Fitting a two-helix minibinder to ribonuclease VapC

A surface that mixes oily and charged side chains poses two problems at once. Its nonpolar parts need covering, while its charged groups must either stay in water or find a partner. Our site, on ribonuclease VapC from an Armatimonadota bacterium, is such a surface: a mostly helical patch where leucines, isoleucines and alanines lie among acids and an arginine. The binder is a 67-residue minibinder with two helices. All structures and binding effects here are computed estimates, and none has been tested by experiment.

The target sequence is: MSEVPPPSPICVDASVVAAILMPDPLSEAATRAWQSWLAGGRILVAPVHYAAEAVSAIRRWALFGQVSVEEETAALTDLLTRIFPLVEVPAHNPETWHRACVLARRELRRAGVYDTLYLAVAEEMGAEFWTGDQNLERALTADGRPLPPWIHILTP

The starting binder is: DDEAEIARVARRIRRLADFLSILAQLMDRARGDGDEGRFRKYAAAYNETREDFRRYARRLRRLEEER

Structure prediction before any mutation:
Amino acid sequence: MSEVPPPSPICVDASVVAAILMPDPLSEAATRAWQSWLAGGRILVAPVHYAAEAVSAIRRWALFGQVSVEEETAALTDLLTRIFPLVEVPAHNPETWHRACVLARRELRRAGVYDTLYLAVAEEMGAEFWTGDQNLERALTADGRPLPPWIHILTP
Amino acid sequence: DDEAEIARVARRIRRLADFLSILAQLMDRARGDGDEGRFRKYAAAYNETREDFRRYARRLRRLEEER
Repeated sequence: MSEVPPPSPICVDASVVAAILMPDPLSEAATRAWQSWLAGGRILVAPVHYAAEAVSAIRRWALFGQVSVEEETAALTDLLTRIFPLVEVPAHNPETWHRACVLARRELRRAGVYDTLYLAVAEEMGAEFWTGDQNLERALTADGRPLPPWIHILTP
Repeated sequence: DDEAEIARVARRIRRLADFLSILAQLMDRARGDGDEGRFRKYAAAYNETREDFRRYARRLRRLEEER
């Protein structure tokens, strides 16, 4: 048997999930990463709201005329039947929510916790967090701070 | 336009094939681990994906024959 510990989970951002399904400049990189994680036995996790964010991202592609209704329906089917079964949503304990608020206040200086709930879940699970959101990268590295090594920015 | 439709259907088939490949690997792991719950979940997704793949494969064949 391998002497190494099992690989850490992957916490996936809705932007990564949407990129797999939509004609996004990140689509090829997201697909390669997704396949590599699953082939490597990585457990995929996300916070409770990621599903609504992923559905909303697909809707925006269709709303702006970048995909047809048929393509939107196919992507939604893939999300519901082929992605959601592979992504686990861990319990959100009171400490999870408190941590998300602290991160929003201290690290991102934002009112909302949508981004920081991903970070709180990743911390609690010992997961590596993957996102395609360069605005989040800029916020995390403000004032010259290094990007934490467990946070990865997907690029084309 | 017929060429654009063929291209869209072909991309769909490739995506479904990728899902089938991953689901098969996950089913093998779940079986090796004795995890019946995960195995059933992945197998259900696999079977539905295979049915979709077959539908799109037939559609592509018809489009190419009518070109």

At the outset, the binder's first helix lays Phe19 against target Asp78, Arg82 and Ile83, and Ile22 against target Gln35 and Leu38. Its second helix reaches target Pro85 and Leu86 and pairs with several charged residues. Each variant is compared with the working design, the best so far, which begins as this sequence.

The R15W+I22F mutant should bind the target far less avidly than the working design. Binder Arg15 ordinarily forms a salt bridge with target Asp78 and a hydrogen bond to the backbone of target Leu21, while binder Ile22 meets the neighboring target helix. With aromatic rings at both positions, the model finds no reliable placement, so we cannot say which is responsible.

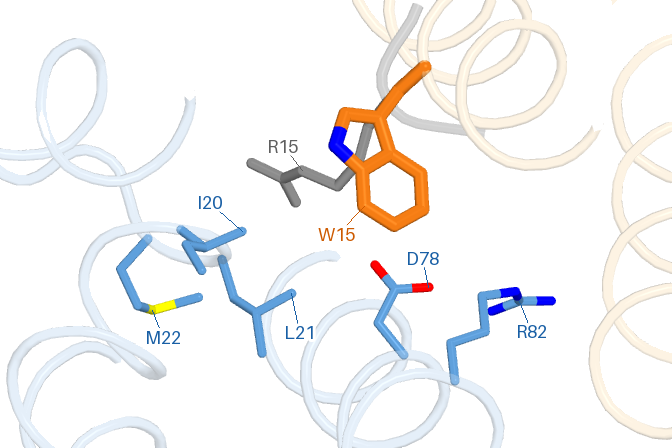
R15W near target Ile20, Leu21, Met22, Asp78 and Arg82, with the old side chain gray, the new one orange and target residues blue. These views use one predicted model apiece and draw its polar contacts as dashes; some don't hold up in repeat predictions, and the text doesn't count them.

The R29Y+R59N variant's predicted grip is much looser than before. Binder Arg29 hydrogen-bonds to the backbone of target Leu38 and Ala39, and tyrosine keeps only the Ala39 bond. In the second helix, short, neutral Asn59 gives up the salt bridge to target Glu70. A new pairing of binder Arg11 with target Glu71 evidently does not compensate.

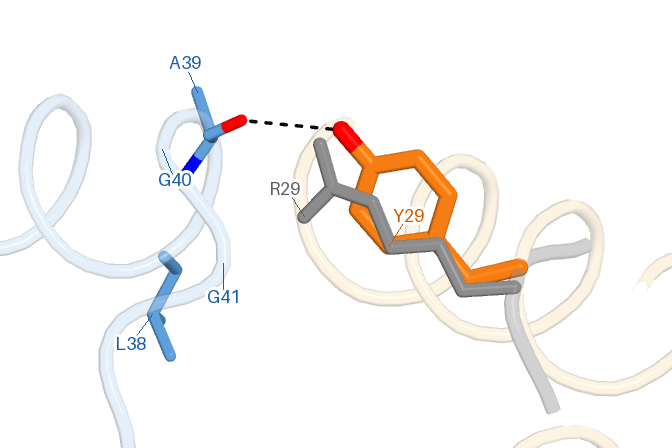
R29Y beside target Leu38, Ala39, Gly40 and Gly41.

With Q25L+E48D, the binder is predicted to bind more tightly. Binder Gln25 only grazes target Ala39, whereas leucine settles against it, a sensible match for a methyl group. Binder Glu48 rests on target Thr81, but the shorter aspartate forms a salt bridge and a backbone hydrogen bond with target Arg82. Either change could supply the gain, and both enter the working design.

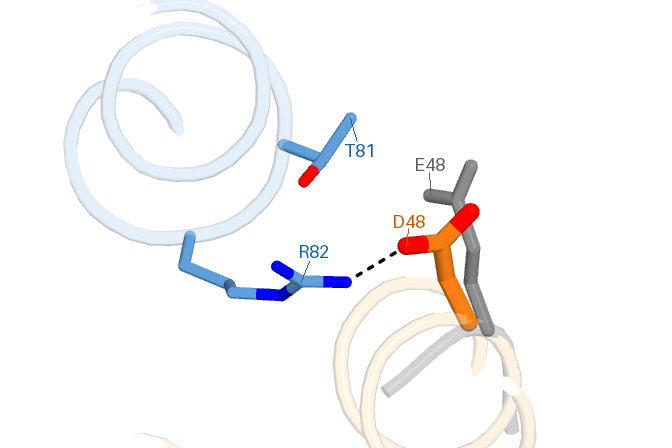
E48D beside target Thr81 and Arg82.

Per the model, R15Y+Y42F probably lowers affinity sharply. The mutations remove binder Arg15's charge, which pairs with target Asp78, and the hydroxyl of binder Tyr42, which lies on target Leu86. No trustworthy complex emerges. This repeats the experience with tryptophan and casts suspicion on rings at position 15, though neither is tested alone.

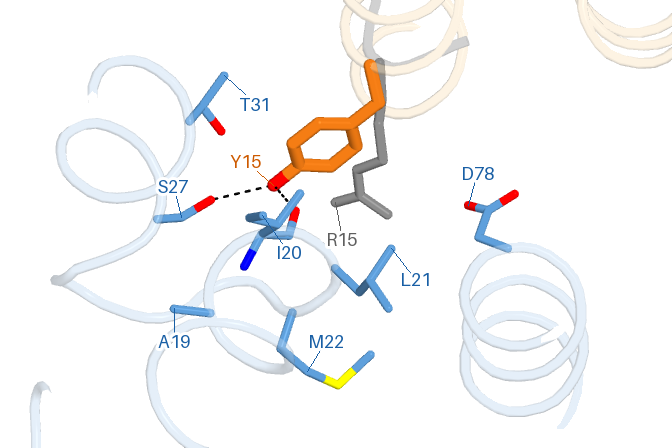
R15Y among target Ile20, Leu21, Met22, Thr31 and Asp78.

My guess from the model is that L25F+R59A greatly weakens binding. Binder Phe25 touches target Ala39 just as leucine does, while Ala59 abandons target Glu70. Other polar links vanish too, including binder Arg15 to target Asp78 and binder Asp18 to target Gln35. The larger ring may disturb the first helix, but the missing arginine is an equally good suspect.

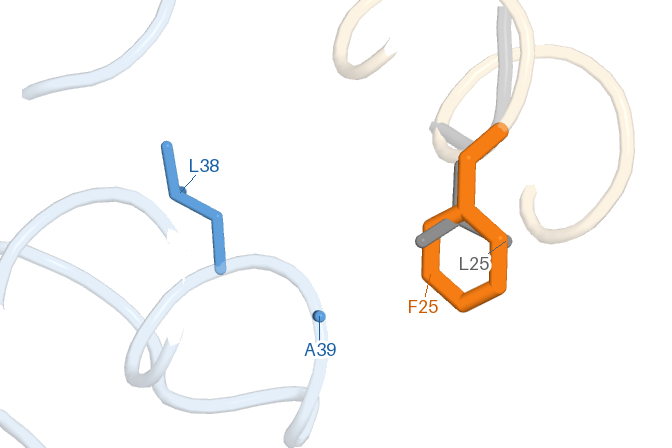
L25F beside target Leu38 and Ala39.

The computed grip of the F19W+K41L variant loosens markedly. Binder Trp19 keeps phenylalanine's neighbors and adds a hydrogen bond to target Asp78, but the binder shifts and its Arg15 leaves target Leu21 and Asp78. Leucine at binder position 41 loses lysine's hold on target Pro85, including a backbone hydrogen bond. An added bond need not improve the whole interface.

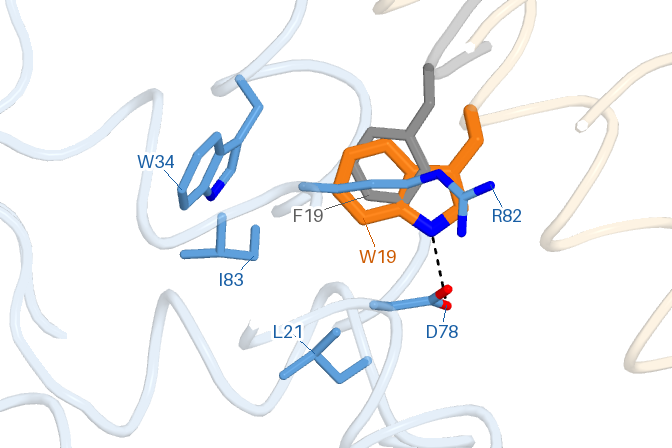
F19W among target Leu21, Trp34, Asp78, Arg82 and Ile83.

The R29F+K41I mutant should bind far less avidly than the working design. Binder Phe29 leans on target Ala39, and binder Ile41 merely brushes target Pro85. Neither side chain can donate the hydrogen bonds that arginine and lysine make to the target backbone, a plausible cost of making both positions oily.

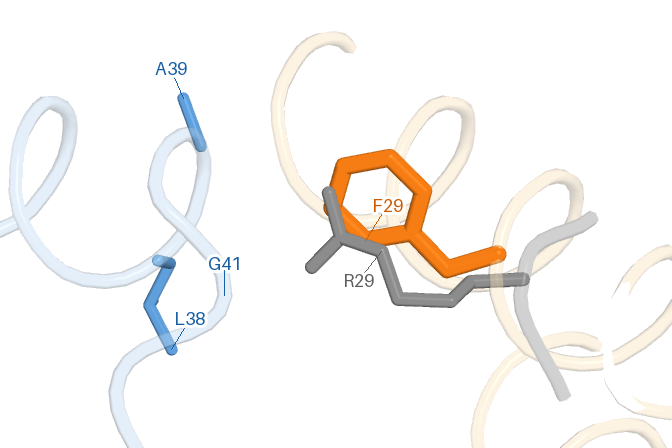
R29F beside target Leu38, Ala39 and Gly41.

The K41Y+Y42W variant's modeled grip is much looser than before. Both new binder rings lie against target Pro85, and Trp42 also covers target Leu86. However, the hydrogen bond from binder position 41 disappears, as do the salt bridges from binder Arg38 to target Glu88 and binder Asp48 to target Arg82. The added bulk seems a poor exchange for these polar links.

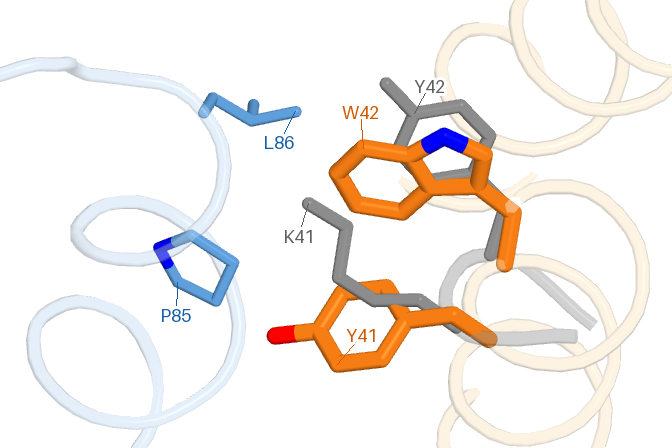
K41Y+Y42W at target Pro85 and Leu86, with the old binder laid onto the new pose.

With L26A+D33A, the binder appears in the model to bind more tightly. Binder Leu26 only skims target Leu38 and Leu86, yet the smaller alanine sits against Leu38. Position 33 makes no lasting contact either way. Binder Arg15 releases target Leu21 and Asp78, while binder Arg11, Asp18 and Phe19 gain target Glu71, Thr31 and Ile20, respectively. Less bulk may let the helix seat better, although removing the aspartate's charge could also contribute. Both mutations join the working design.

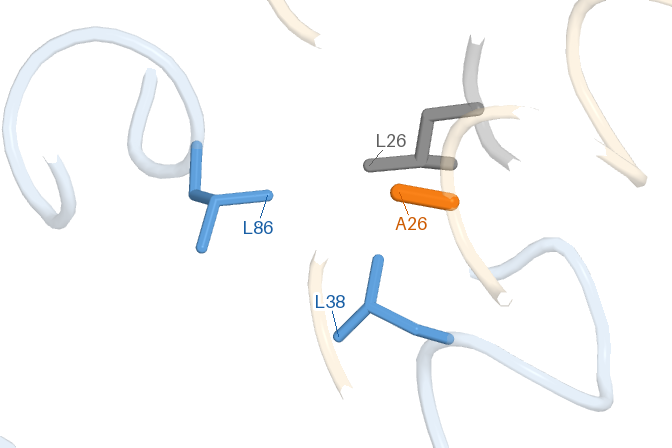
L26A beside target Leu38 and Leu86.

Per the model, V9T+R15K probably does not alter affinity. Binder position 9 stays clear of the target. Binder Arg15 now hydrogen-bonds to the backbone of target Ile20, and lysine, another flexible donor, does the same. The working design is unchanged.

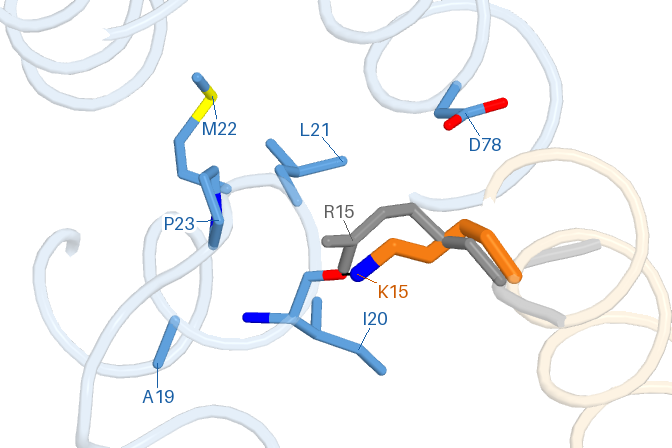
R15K near target Ile20, Leu21, Met22 and Asp78.

My reading of the prediction is that R8I+A43S leaves binding about the same. Binder Ile8 rests against target Glu71, which arginine scarcely reaches, and binder position 43 remains out of contact. A hydrocarbon beside an acid probably has little to offer.

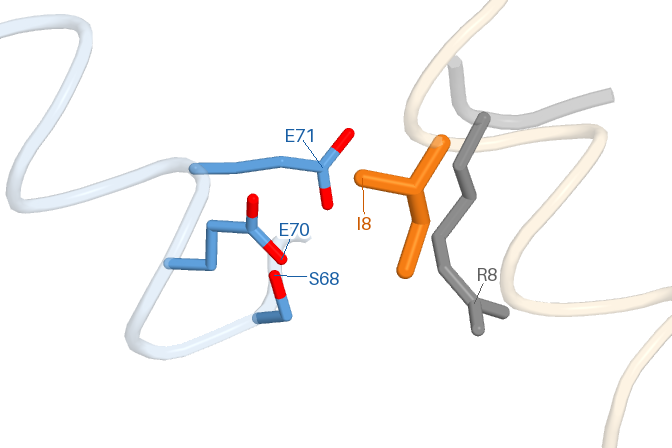
R8I near target Ser68, Glu70 and Glu71.

The predicted grip of the A26Y+R59Q variant loosens. Binder Tyr26 reaches target Leu38, Gly41 and Leu86 and hydrogen-bonds to the backbone of target Arg42. Yet the first helix loses its contacts from Asp18 to target Thr31, Phe19 to target Ile20 and Ser21 to target Gln35, as though the ring were displacing it. Binder Gln59 also lets go of target Glu70, so the blame cannot be divided.

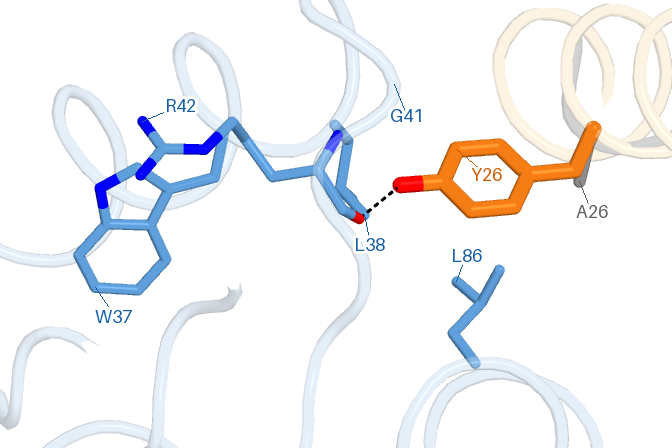
A26Y among target Leu38, Gly41, Arg42 and Leu86, with the old binder laid onto the new pose.

The R29A+K41R mutant should bind about as avidly as the working design. Binder Arg29 by now simply lies against target Ala39 and Gly41, and trimming it leaves only glancing contact at no evident cost. Binder Arg41 reproduces what lysine does, touching target Pro85, bonding to its backbone and pairing with target Glu88. Unlike the earlier replacements there, it keeps the positive charge.

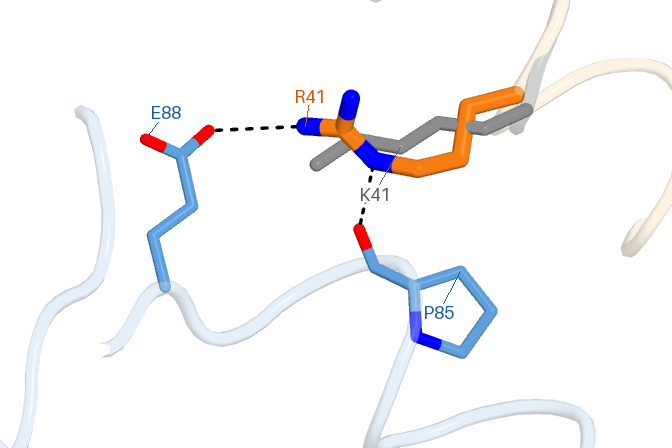
K41R beside target Pro85 and Glu88.

The R29A+D48Q variant's computed grip is no tighter or looser than before. Binder Ala29 again makes little contact, and Gln48 trades the salt bridge with target Arg82 for contact with target Thr81. That bridge looks dispensable here, perhaps because binder Asp52 also serves Arg82. This hints, without proving it, that Leu25 supplies the earlier gain from Q25L+E48D.

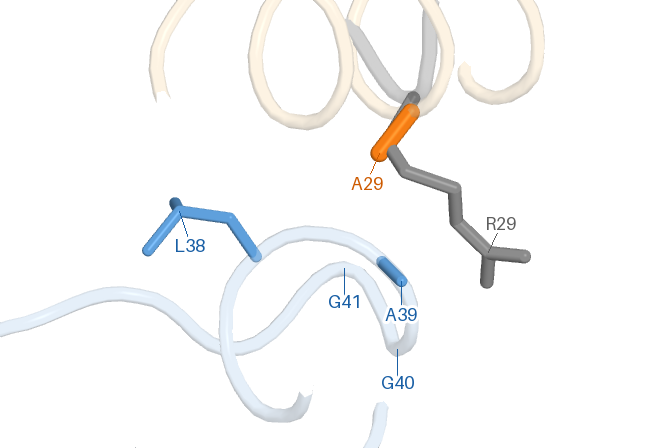
R29A beside target Leu38, Ala39, Gly40 and Gly41.

With F19L+Y42F, the binder is expected to bind less tightly. Binder Phe19 spans target Ile20, Asp78, Arg82 and Ile83, but leucine reaches only Asp78. Binder Phe42 retains tyrosine's contacts with target Pro85 and Leu86, although binder Lys41 loses target Glu88. The underfilled space at position 19 is the likelier cause, but the missing hydroxyl may matter too.

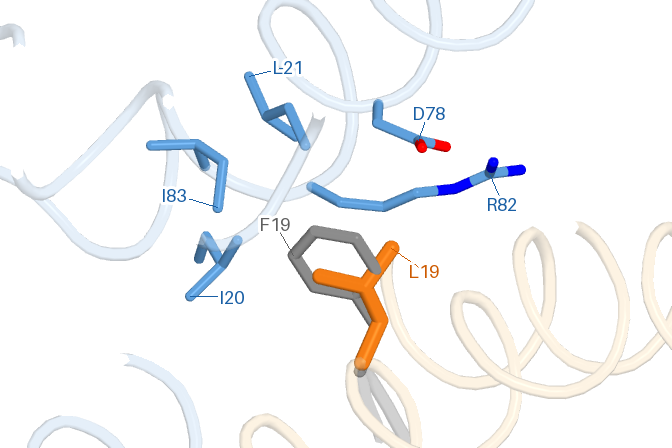
F19L among target Ile20, Leu21, Asp78, Arg82 and Ile83.

Per the model, R8I+R15K probably has no real effect on affinity. Binder Ile8 meets target Glu71, and binder Lys15 preserves the bond to target Ile20's backbone. Two mutations tolerated in other pairings bring no benefit together.

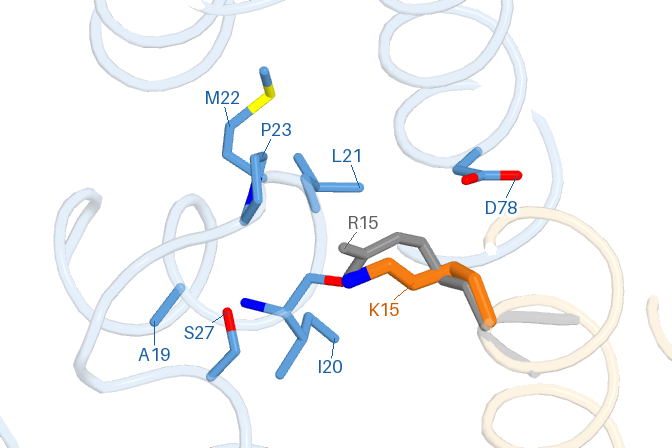
R15K near target Ile20, Met22, Pro23 and Asp78.

My guess from the model is that R8I+S21N leaves binding essentially unchanged. Binder Ile8 again touches target Glu71. Asparagine drops the hydrogen bond from binder Ser21 to target Gln35, while binder Arg15 picks up target Met22. The serine's bond is either worth little or offset by these contacts.

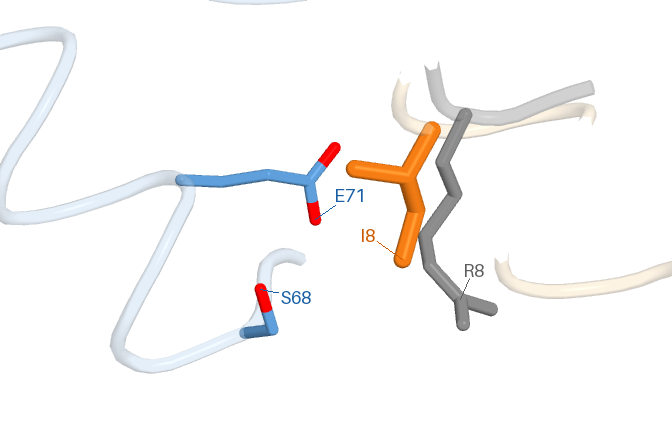
R8I near target Ser68 and Glu71.

The modeled grip of the R15K+R29A variant neither tightens nor loosens. Binder Lys15 keeps the backbone bond to target Ile20, and binder Ala29 just brushes target Leu38 and Gly41. Once more, neither position seems to require arginine in this design.

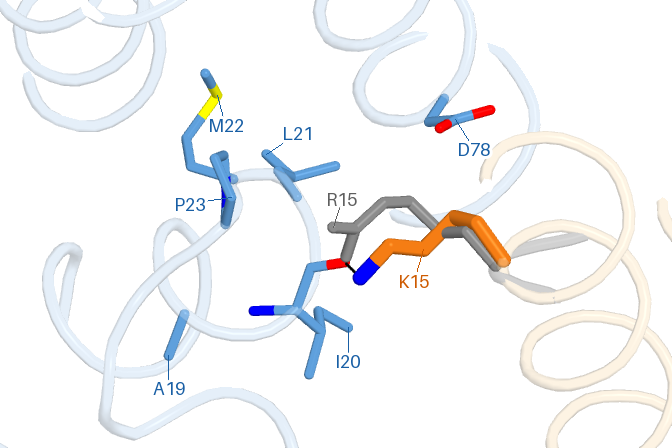
R15K near target Ala19, Ile20, Leu21 and Asp78.

The L25Y+A45E mutant should bind far less avidly than the working design. Binder Tyr25 touches the same target residues as leucine: Gln35, Leu38 and Ala39. Binder Glu45 lies on target Thr81, where alanine sits against target Pro85. Binder Ile22, Leu23 and Arg38 lose target Gln35, Leu86 and Ile43, respectively, suggesting that added bulk at one or both positions unseats the helices.

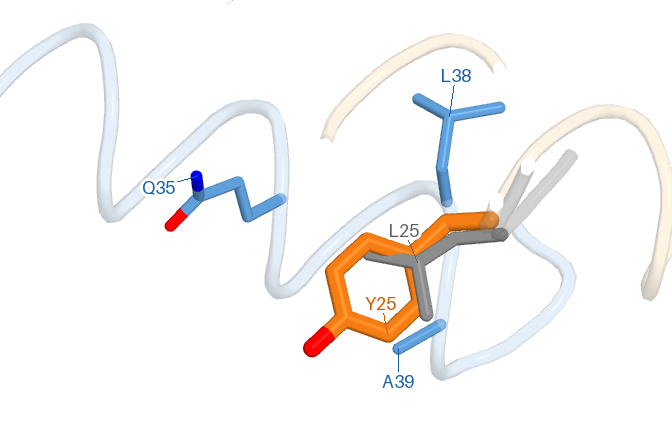
L25Y beside target Gln35, Leu38 and Ala39.

The best design overall therefore carries Q25L+E48D+L26A+D33A. It is predicted to bind far better than the start, and its interface is modeled with confidence.

Its sequence is: DDEAEIARVARRIRRLADFLSILALAMDRARGAGDEGRFRKYAAAYNDTREDFRRYARRLRRLEEER

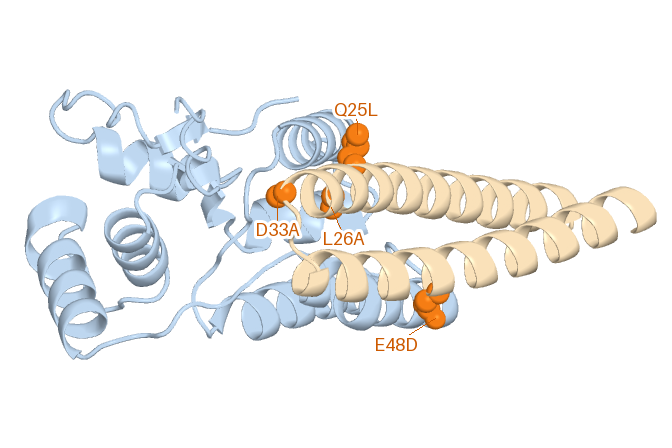
The final complex, with the target pale blue, the binder pale orange and side chains that differ from the start as orange spheres.

What does this target want? Because mutations come in pairs, the answers are inferences, but the predictions favor a nonpolar core of carefully matched size. Binder position 19 suits phenylalanine, spanning target Ile20, Asp78, Arg82 and Ile83, since variants with leucine or tryptophan do worse. Along target Gln35, Leu38 and Ala39, they favor binder Ile22, Leu25 and a small Ala26. Over target Pro85 and Leu86, they favor keeping binder Tyr42 and Ala45.

Around that core, the predictions favor long, positive side chains: lysine or arginine at binder position 41 for target Pro85's backbone and Glu88, either one at position 15 for target Ile20's backbone, and Arg59 for target Glu70. Every variant lacking Arg59 does worse, though each has a second mutation. Binder Arg11, Arg12 and Arg38 meet further target acids, and Thr49 and Asp52 engage target Arg82, but their individual worth is untested. Binder positions 8, 9, 21, 43 and 48 tolerate the substitutions tried, and position 29 accepts alanine. The predictions argue against new aromatic rings at binder positions 15, 22, 25, 26 and 29, and against giving up the positive charge at 41 or 59.